# Shaping a nanobody against a RiboL-PSP-HEPN domain

A phenylalanine sits amid a largely hydrophobic, helical patch on the target, a RiboL-PSP-HEPN domain-containing protein from the Bacteroidota/Chlorobiota group. A nanobody covers this patch, mainly with its CDR loops. All structures here are computed, so read every effect on binding as a prediction rather than a measurement.

Target sequence: MKNKEALDSIESCVDELQRIFHLIEGFGHTSPIVPFLTNYAIVKSCGTVEFCFKTIISDIHSEQSPQIVNYVDSTIRNSSMNPSLDNICKTLKKFDTSWNDIFKDKLKAHEDTQRIKSSLDSLNTARNTFAHGQTPPSSFENIRTYFKDTVEVLKILDDVVGS

Starting nanobody: QVQLVESGGGLVQAGGSLRLSCGASGTGFSILAMGWYRQASGKQRELVASIILNILIYYADSVKGRFTISRDNAKNTVYLQMNSLKPEDTAVYYCKAAPQRRGEINFYWGQGTQVTVSS

The predicted pose of the binder on its target:
């Protein structure tokens, strides 16, 4: 992964998920703390994916005119949007339709394409369920898997825009 | 290696207040979780309140709105402010902490402090 800030954010999230894993082991899987830690993991993971996708796309414009940088920052970097596959594709199209085509092709060519796409959708669904005041059905181990798989989507994105 | 020292227990009338404290002694660790359990006579030990990852605060339903957990990171000390105490709060209160040292996380217990709430 070429984008340094995205890589650092991913590594920070992996470390946090590892700490949560060990805390769950120590509290015990039936502890009333486990749902709290799982909800925190959902928010942290999905927020990390959102930050990474916006940062990866925004940073390649950092050497443009101040007016272009300001436009990209206000509409992408500092925007609020779910990191769904649809929103990633829509954002790529705003800059270059060939980027979106290449991204979709590389995603389709990935050995585990169905799993990583499903994991991204499941992570967004878990965050939306929690945000609506409901208990997501996902276990902490589900969230770890979803985040690991969505990192593969972010690697493809970084490769496409950094080429 | 890590020692937990509790204080602040005692006898109090119903409706009264107590403040428990628990300090973690030693060096070379950061504490990922600190909190309080209680065990009433003949009952199982239950989680009362905990601060986890310095940002998550858990309270048992039975104490919400009456108890407040707080932490002094510089002293590695957790406090439990117990207001509007009820006879049902009578128990031995135990501090529990999860220090992280060189990537390893272990859980430690304090010796316990008695809280008695008279009617």

Numbering runs sequentially along each chain. Every change is in the nanobody, and each variant is compared with the template, the best design up to that point.

## L32S and F107H

L32 in CDR1 touches target R19 and L23, while F107 in CDR3 lies against target L23, G26 and F27. Are L32S and F107H tolerated without loss of affinity? No, predicted affinity falls. Serine loses R19 and histidine loses L23, suggesting that smaller, polar side chains cover this patch less well.

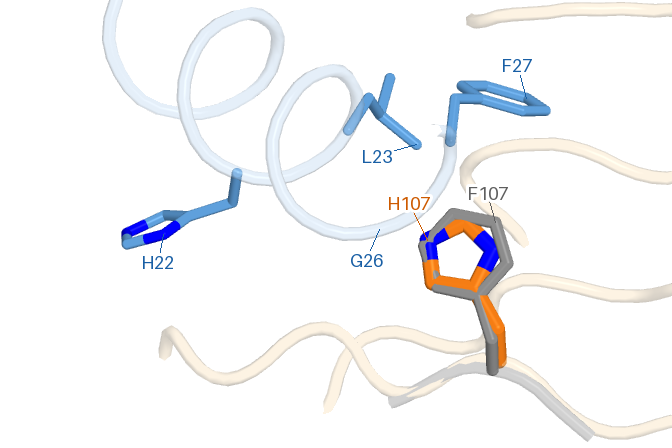
F107H beside target H22, L23, G26 and F27, with the old side chain gray, the new one orange and target residues blue. In every panel, a dashed line is a polar contact in that particular model; only those that persist from model to model count as bonds in the text.

## L32F and F107V

The same two residues flank target L23. With L32F and F107V, would the complex be more or less stable? Much less stable, the prediction says, with no reliable pose. Added bulk at 32 or lost reach at 107 could be responsible.

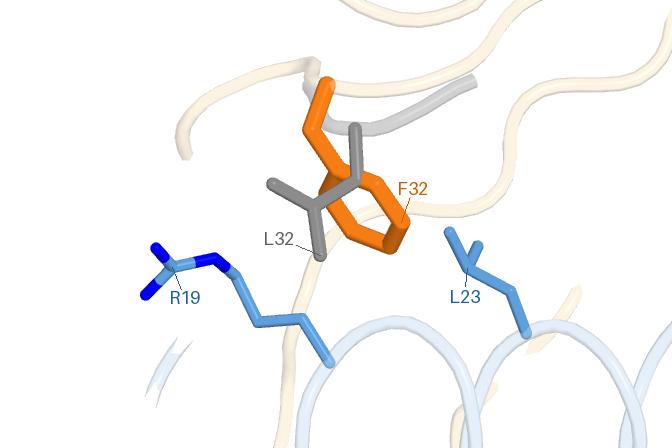
L32F laid onto the template's pose, near target R19 and L23.

## I52V and L53R

In CDR2, I52 contacts target F27 and I33, and L53 contacts target L23 and Y40. Is the I52V/L53R variant worth synthesizing for tighter binding? No, it is expected to bind far worse, and its placement is uncertain. Arginine's charge may suit these oily neighbors poorly, though valine's part is unknown.

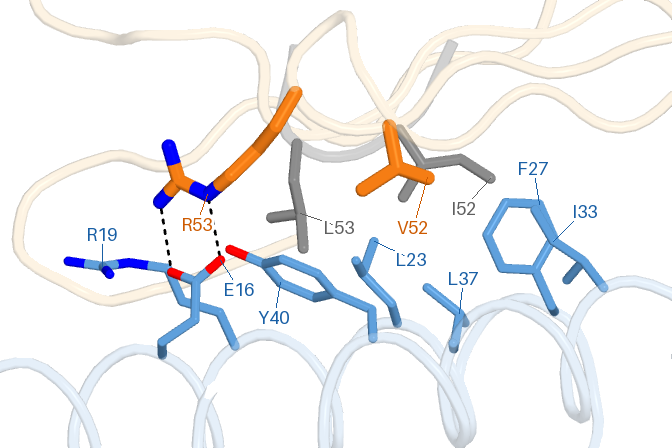
I52V and L53R among target R19, L23, F27, I33 and Y40.

## L53F and L56D

L53 and its CDR2 neighbor L56 both rest on target Y40. What verdict describes the predicted effect of L53F with L56D? Collapse. No convincing pose emerges. A carboxylate against an aromatic surface is a plausible cause, but the pair does not isolate it.

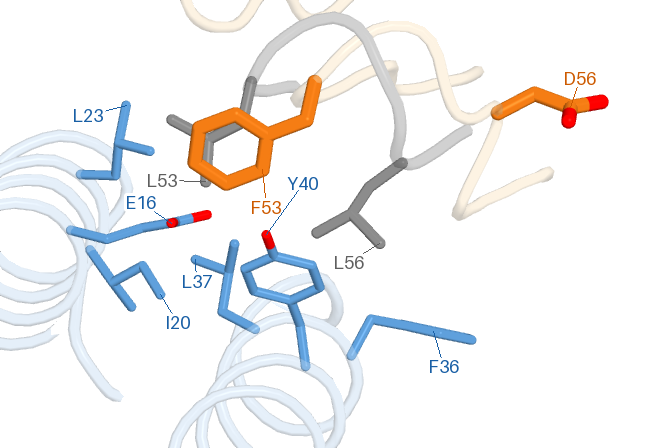
L53F and L56D near target I20, L23, F36 and Y40.

## L32T and L53I

L32 meets target R19 and L23, and L53 meets target L23 and Y40. Does affinity survive L32T with L53I? Not fully: predicted binding weakens. Isoleucine keeps both partners while threonine keeps only R19, so thinner coverage of L23 may contribute.

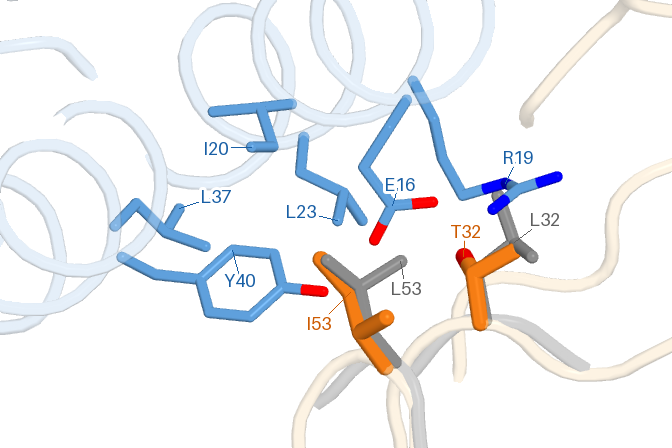
L32T and L53I beside target R19, L23 and Y40.

## S50G and L56W

S50 in CDR2 only grazes target F27, and L56 leans on target Y40. Would S50G with L56W steady or unsettle the complex? The modeled complex is far less stable. Tryptophan reaches target F36 as well as Y40, but glycine makes no lasting contact and the nanobody's I52 leaves F27. With other contacts gained too, the size of the drop is unexplained.

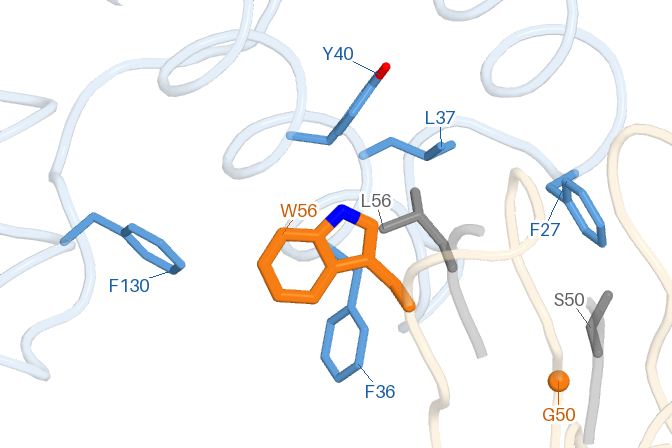
S50G and L56W near target F27, F36 and Y40.

## F107L

F107 spans target L23, G26 and F27. Is F107L worth making for a tighter grip? No, predicted binding is far worse, without a dependable pose. Hydrophobicity alone seems insufficient. Glycine leaves the target's backbone exposed, and a flat ring probably covers it better than a branched chain.

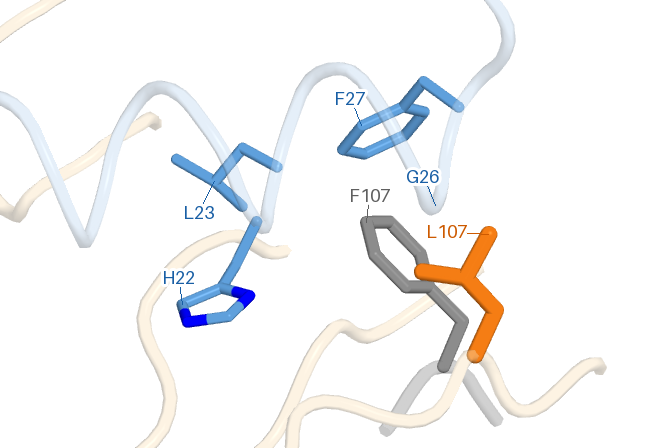
F107L beside target L23, G26 and F27.

## I52T

I52 sits against target F27 and I33. What effect is I52T predicted to have on binding? None. Threonine merely brushes target L23, F27, I33 and L37, but other contacts appear, including a hydrogen bond from the nanobody's K96 to the backbone of target G26. These may compensate. The template keeps I52.

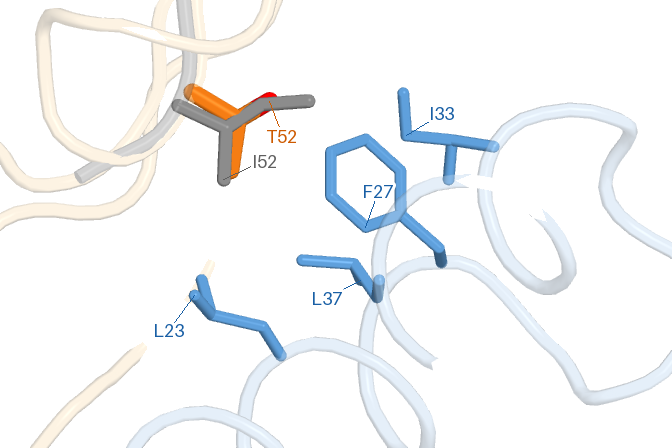
I52T among target L23, F27, I33 and L37.

## F107G

The ring of F107 covers target L23, G26 and F27. Is F107G tolerated? No, predicted affinity drops sharply and the pose becomes uncertain. Removing the side chain presumably leaves that surface bare and loosens CDR3.

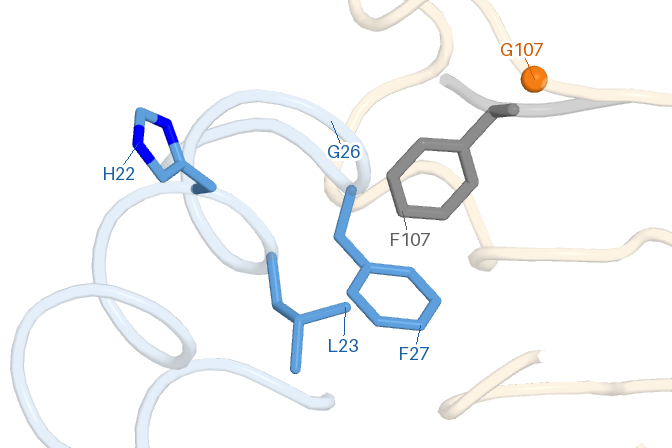
F107G laid onto the template's pose, near target L23, G26 and F27.

## I55L and F107M

I55 in CDR2 touches target Y40, and F107 touches target L23, G26 and F27. Would I55L with F107M make the complex more or less stable? Less stable, as modeled. Leucine retains Y40, but methionine misses L23 and the nanobody's I52 loses F27. A flexible chain may substitute imperfectly for the ring, though either change could matter.

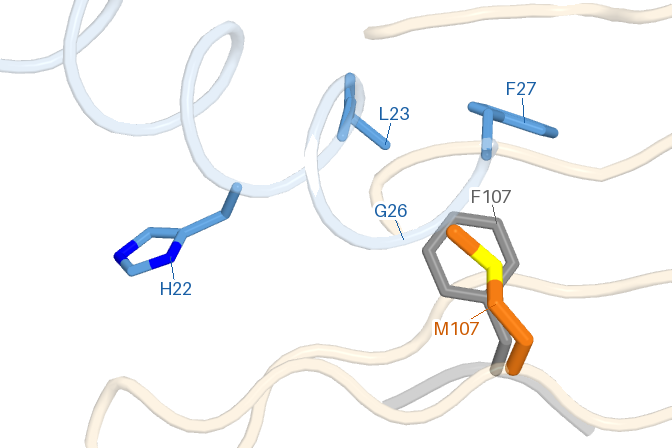
F107M beside target L23, G26 and F27.

## L32R

L32 lies against target R19 and L23. Is L32R worth synthesizing? No, it is expected to bind far worse, and no trustworthy pose is found. A positive charge next to R19 probably brings repulsion where leucine offers nonpolar packing.

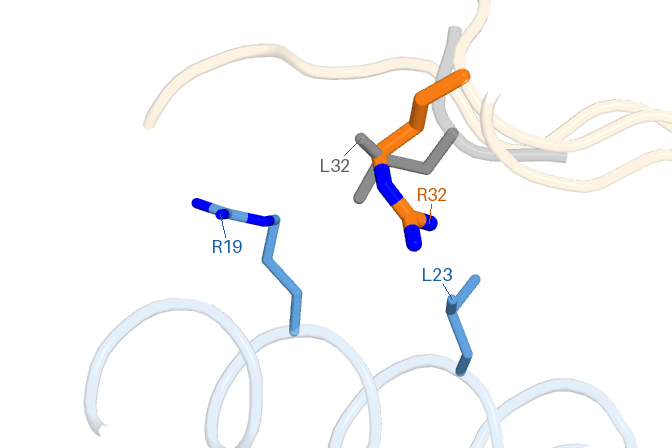
L32R laid onto the template's pose, near target R19 and L23.

## L53T and F107H

L53 and F107 share target L23, with L53 also reaching target Y40 and F107 reaching target G26 and F27. Which word sums up predicted binding after L53T and F107H? Decline, and a steep one. The nanobody has no settled placement, perhaps because both contacts with L23 become smaller and more polar together.

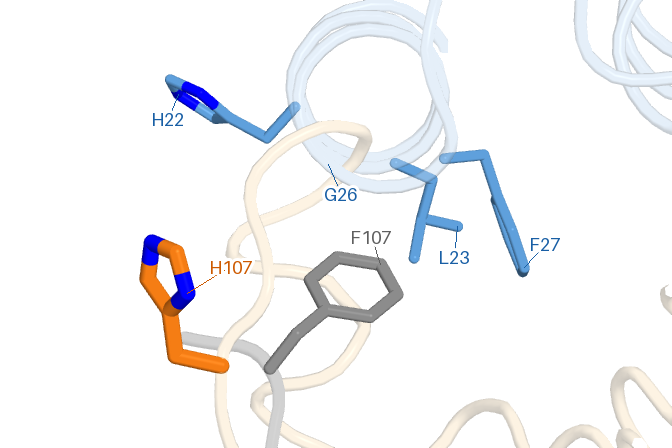
F107H laid onto the template's pose, near target L23, G26 and F27.

## S50L

The short S50 hardly reaches target F27. Is S50L tolerated without loss of affinity? Yes, and predicted affinity even improves. Leucine packs against target F27 and I33, probably filling space that serine leaves empty. Nearby, the nanobody's I52 trades F27 for target F36 and L37, and its L53 trades target Y40 for E16. S50L enters the template.

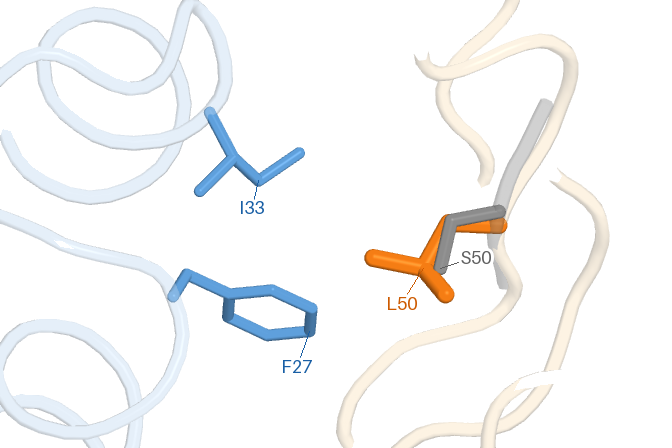
S50L beside target F27 and I33.

## L50G and L56G

In this template, L50 contacts target F27 and I33, and L56 contacts target F36 and Y40. What would L50G with L56G do to the complex's stability? It is predicted to fall greatly. G50 has no stable contact and G56 just skims F36. The nanobody's I55 gains partners, but apparently cannot replace two hydrophobic side chains.

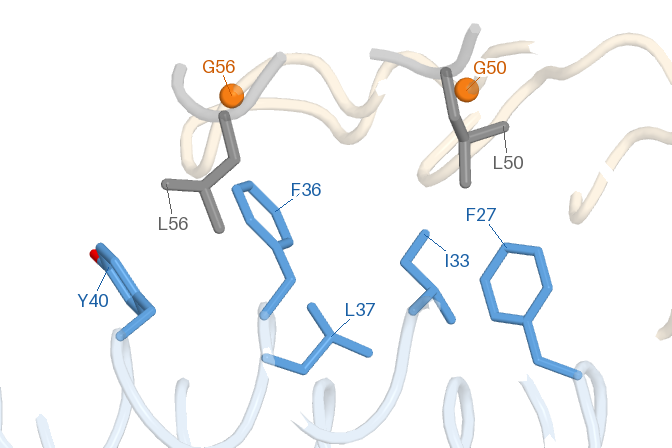
L50G and L56G near target F27, I33, F36 and Y40.

## L53F and L56I

L53 now touches target E16, R19, I20 and L23, while L56 touches target F36 and Y40. Is the L53F/L56I variant worth making for tighter binding? Yes, the prediction is favorable. Phenylalanine bridges I20, L23 and Y40, and isoleucine keeps both of leucine's partners. Both changes join the template. The contrast with L53F/L56D points toward aspartate as the earlier problem, although position 50 also differs.

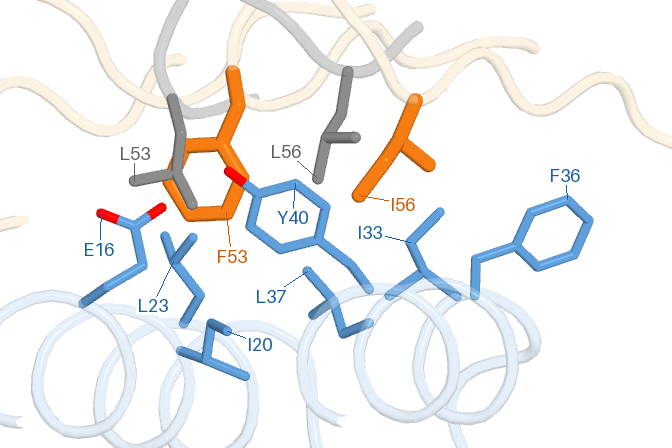
L53F and L56I among target I20, L23, F36 and Y40.

## Y58Q

Y58 in CDR2 rests on target P32, I33 and F36. How does Y58Q affect predicted binding? Decline, by a wide margin. Glutamine touches the same three residues, so the contacts alone do not explain it. A broad ring may simply fit them more snugly.

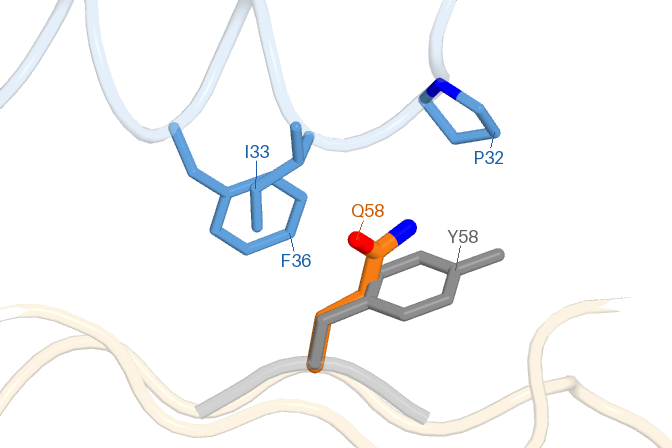
Y58Q beside target P32, I33 and F36.

## Y58P

Y58 covers target P32, I33 and F36. Is Y58P tolerated? No, much of the predicted affinity is lost. Proline retains only F36, and the nanobody's I56 loses target F36 and Y40. Besides removing the aromatic ring, proline may distort the local backbone.

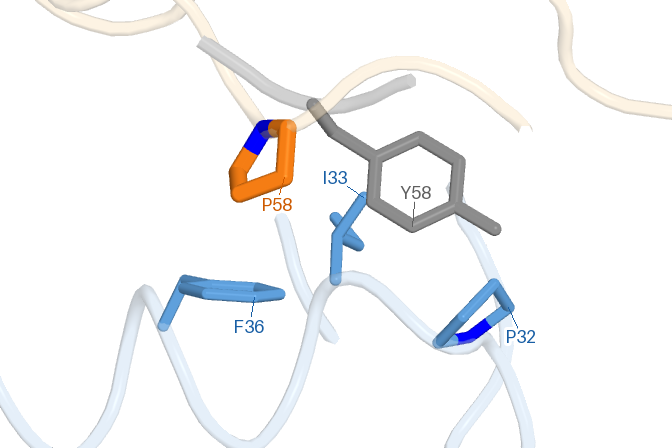
Y58P beside target P32, I33 and F36.

## L50F and Q100E

L50 packs against target F27 and I33, and Q100 in CDR3 is only just in touch with target R19. Would L50F with Q100E leave the complex more or less stable? More stable, by prediction. Phenylalanine keeps both partners, and glutamate forms a salt bridge with R19. Fuller packing, charge pairing or both may account for the gain, and both changes are kept.

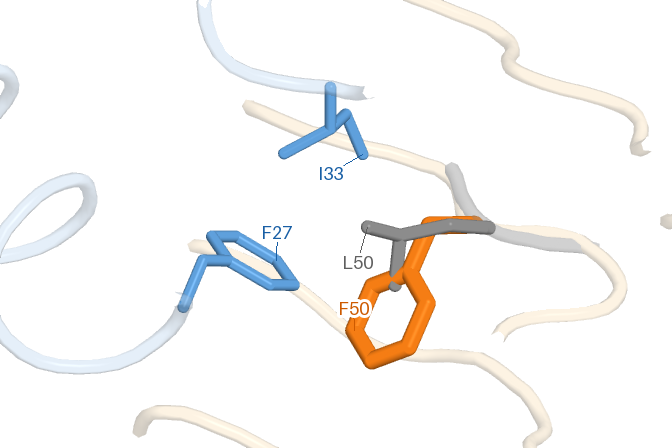
L50F beside target F27 and I33.

## What this target wants from a binder

The best design carries S50F, L53F, L56I and Q100E. It is predicted to bind far better than the starting nanobody, with a confidently modeled interface.

Final nanobody: QVQLVESGGGLVQAGGSLRLSCGASGTGFSILAMGWYRQASGKQRELVAFIIFNIIIYYADSVKGRFTISRDNAKNTVYLQMNSLKPEDTAVYYCKAAPERRGEINFYWGQGTQVTVSS

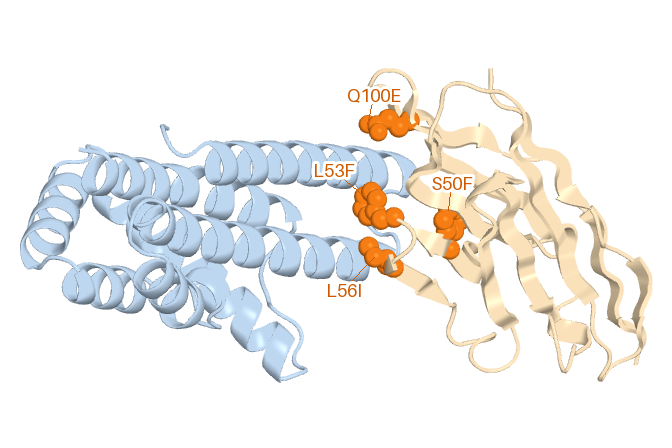
The final complex, with the target pale blue, the nanobody pale orange and side chains that differ from the start as orange spheres.

The predictions favor broad hydrophobic coverage. The clearest preferences are for the nanobody's F107 over target L23, G26 and F27, and its Y58 over target P32, I33 and F36. Position 50 benefits from a sizable nonpolar side chain against target F27 and I33. Phenylalanine at 53, spanning target I20, L23 and Y40, works alongside leucine's isomer isoleucine at 56, against target F36 and Y40. Position 52 is more forgiving, accepting threonine in the starting design.

Near target R19, the predictions favor keeping the nanobody's L32 and are consistent with a glutamate at 100. They argue against arginine at 32 and against giving up the rings at 58 and 107. More tentatively, since these come from paired changes, they discourage charges at 53 or 56 and glycine at 50 or 56.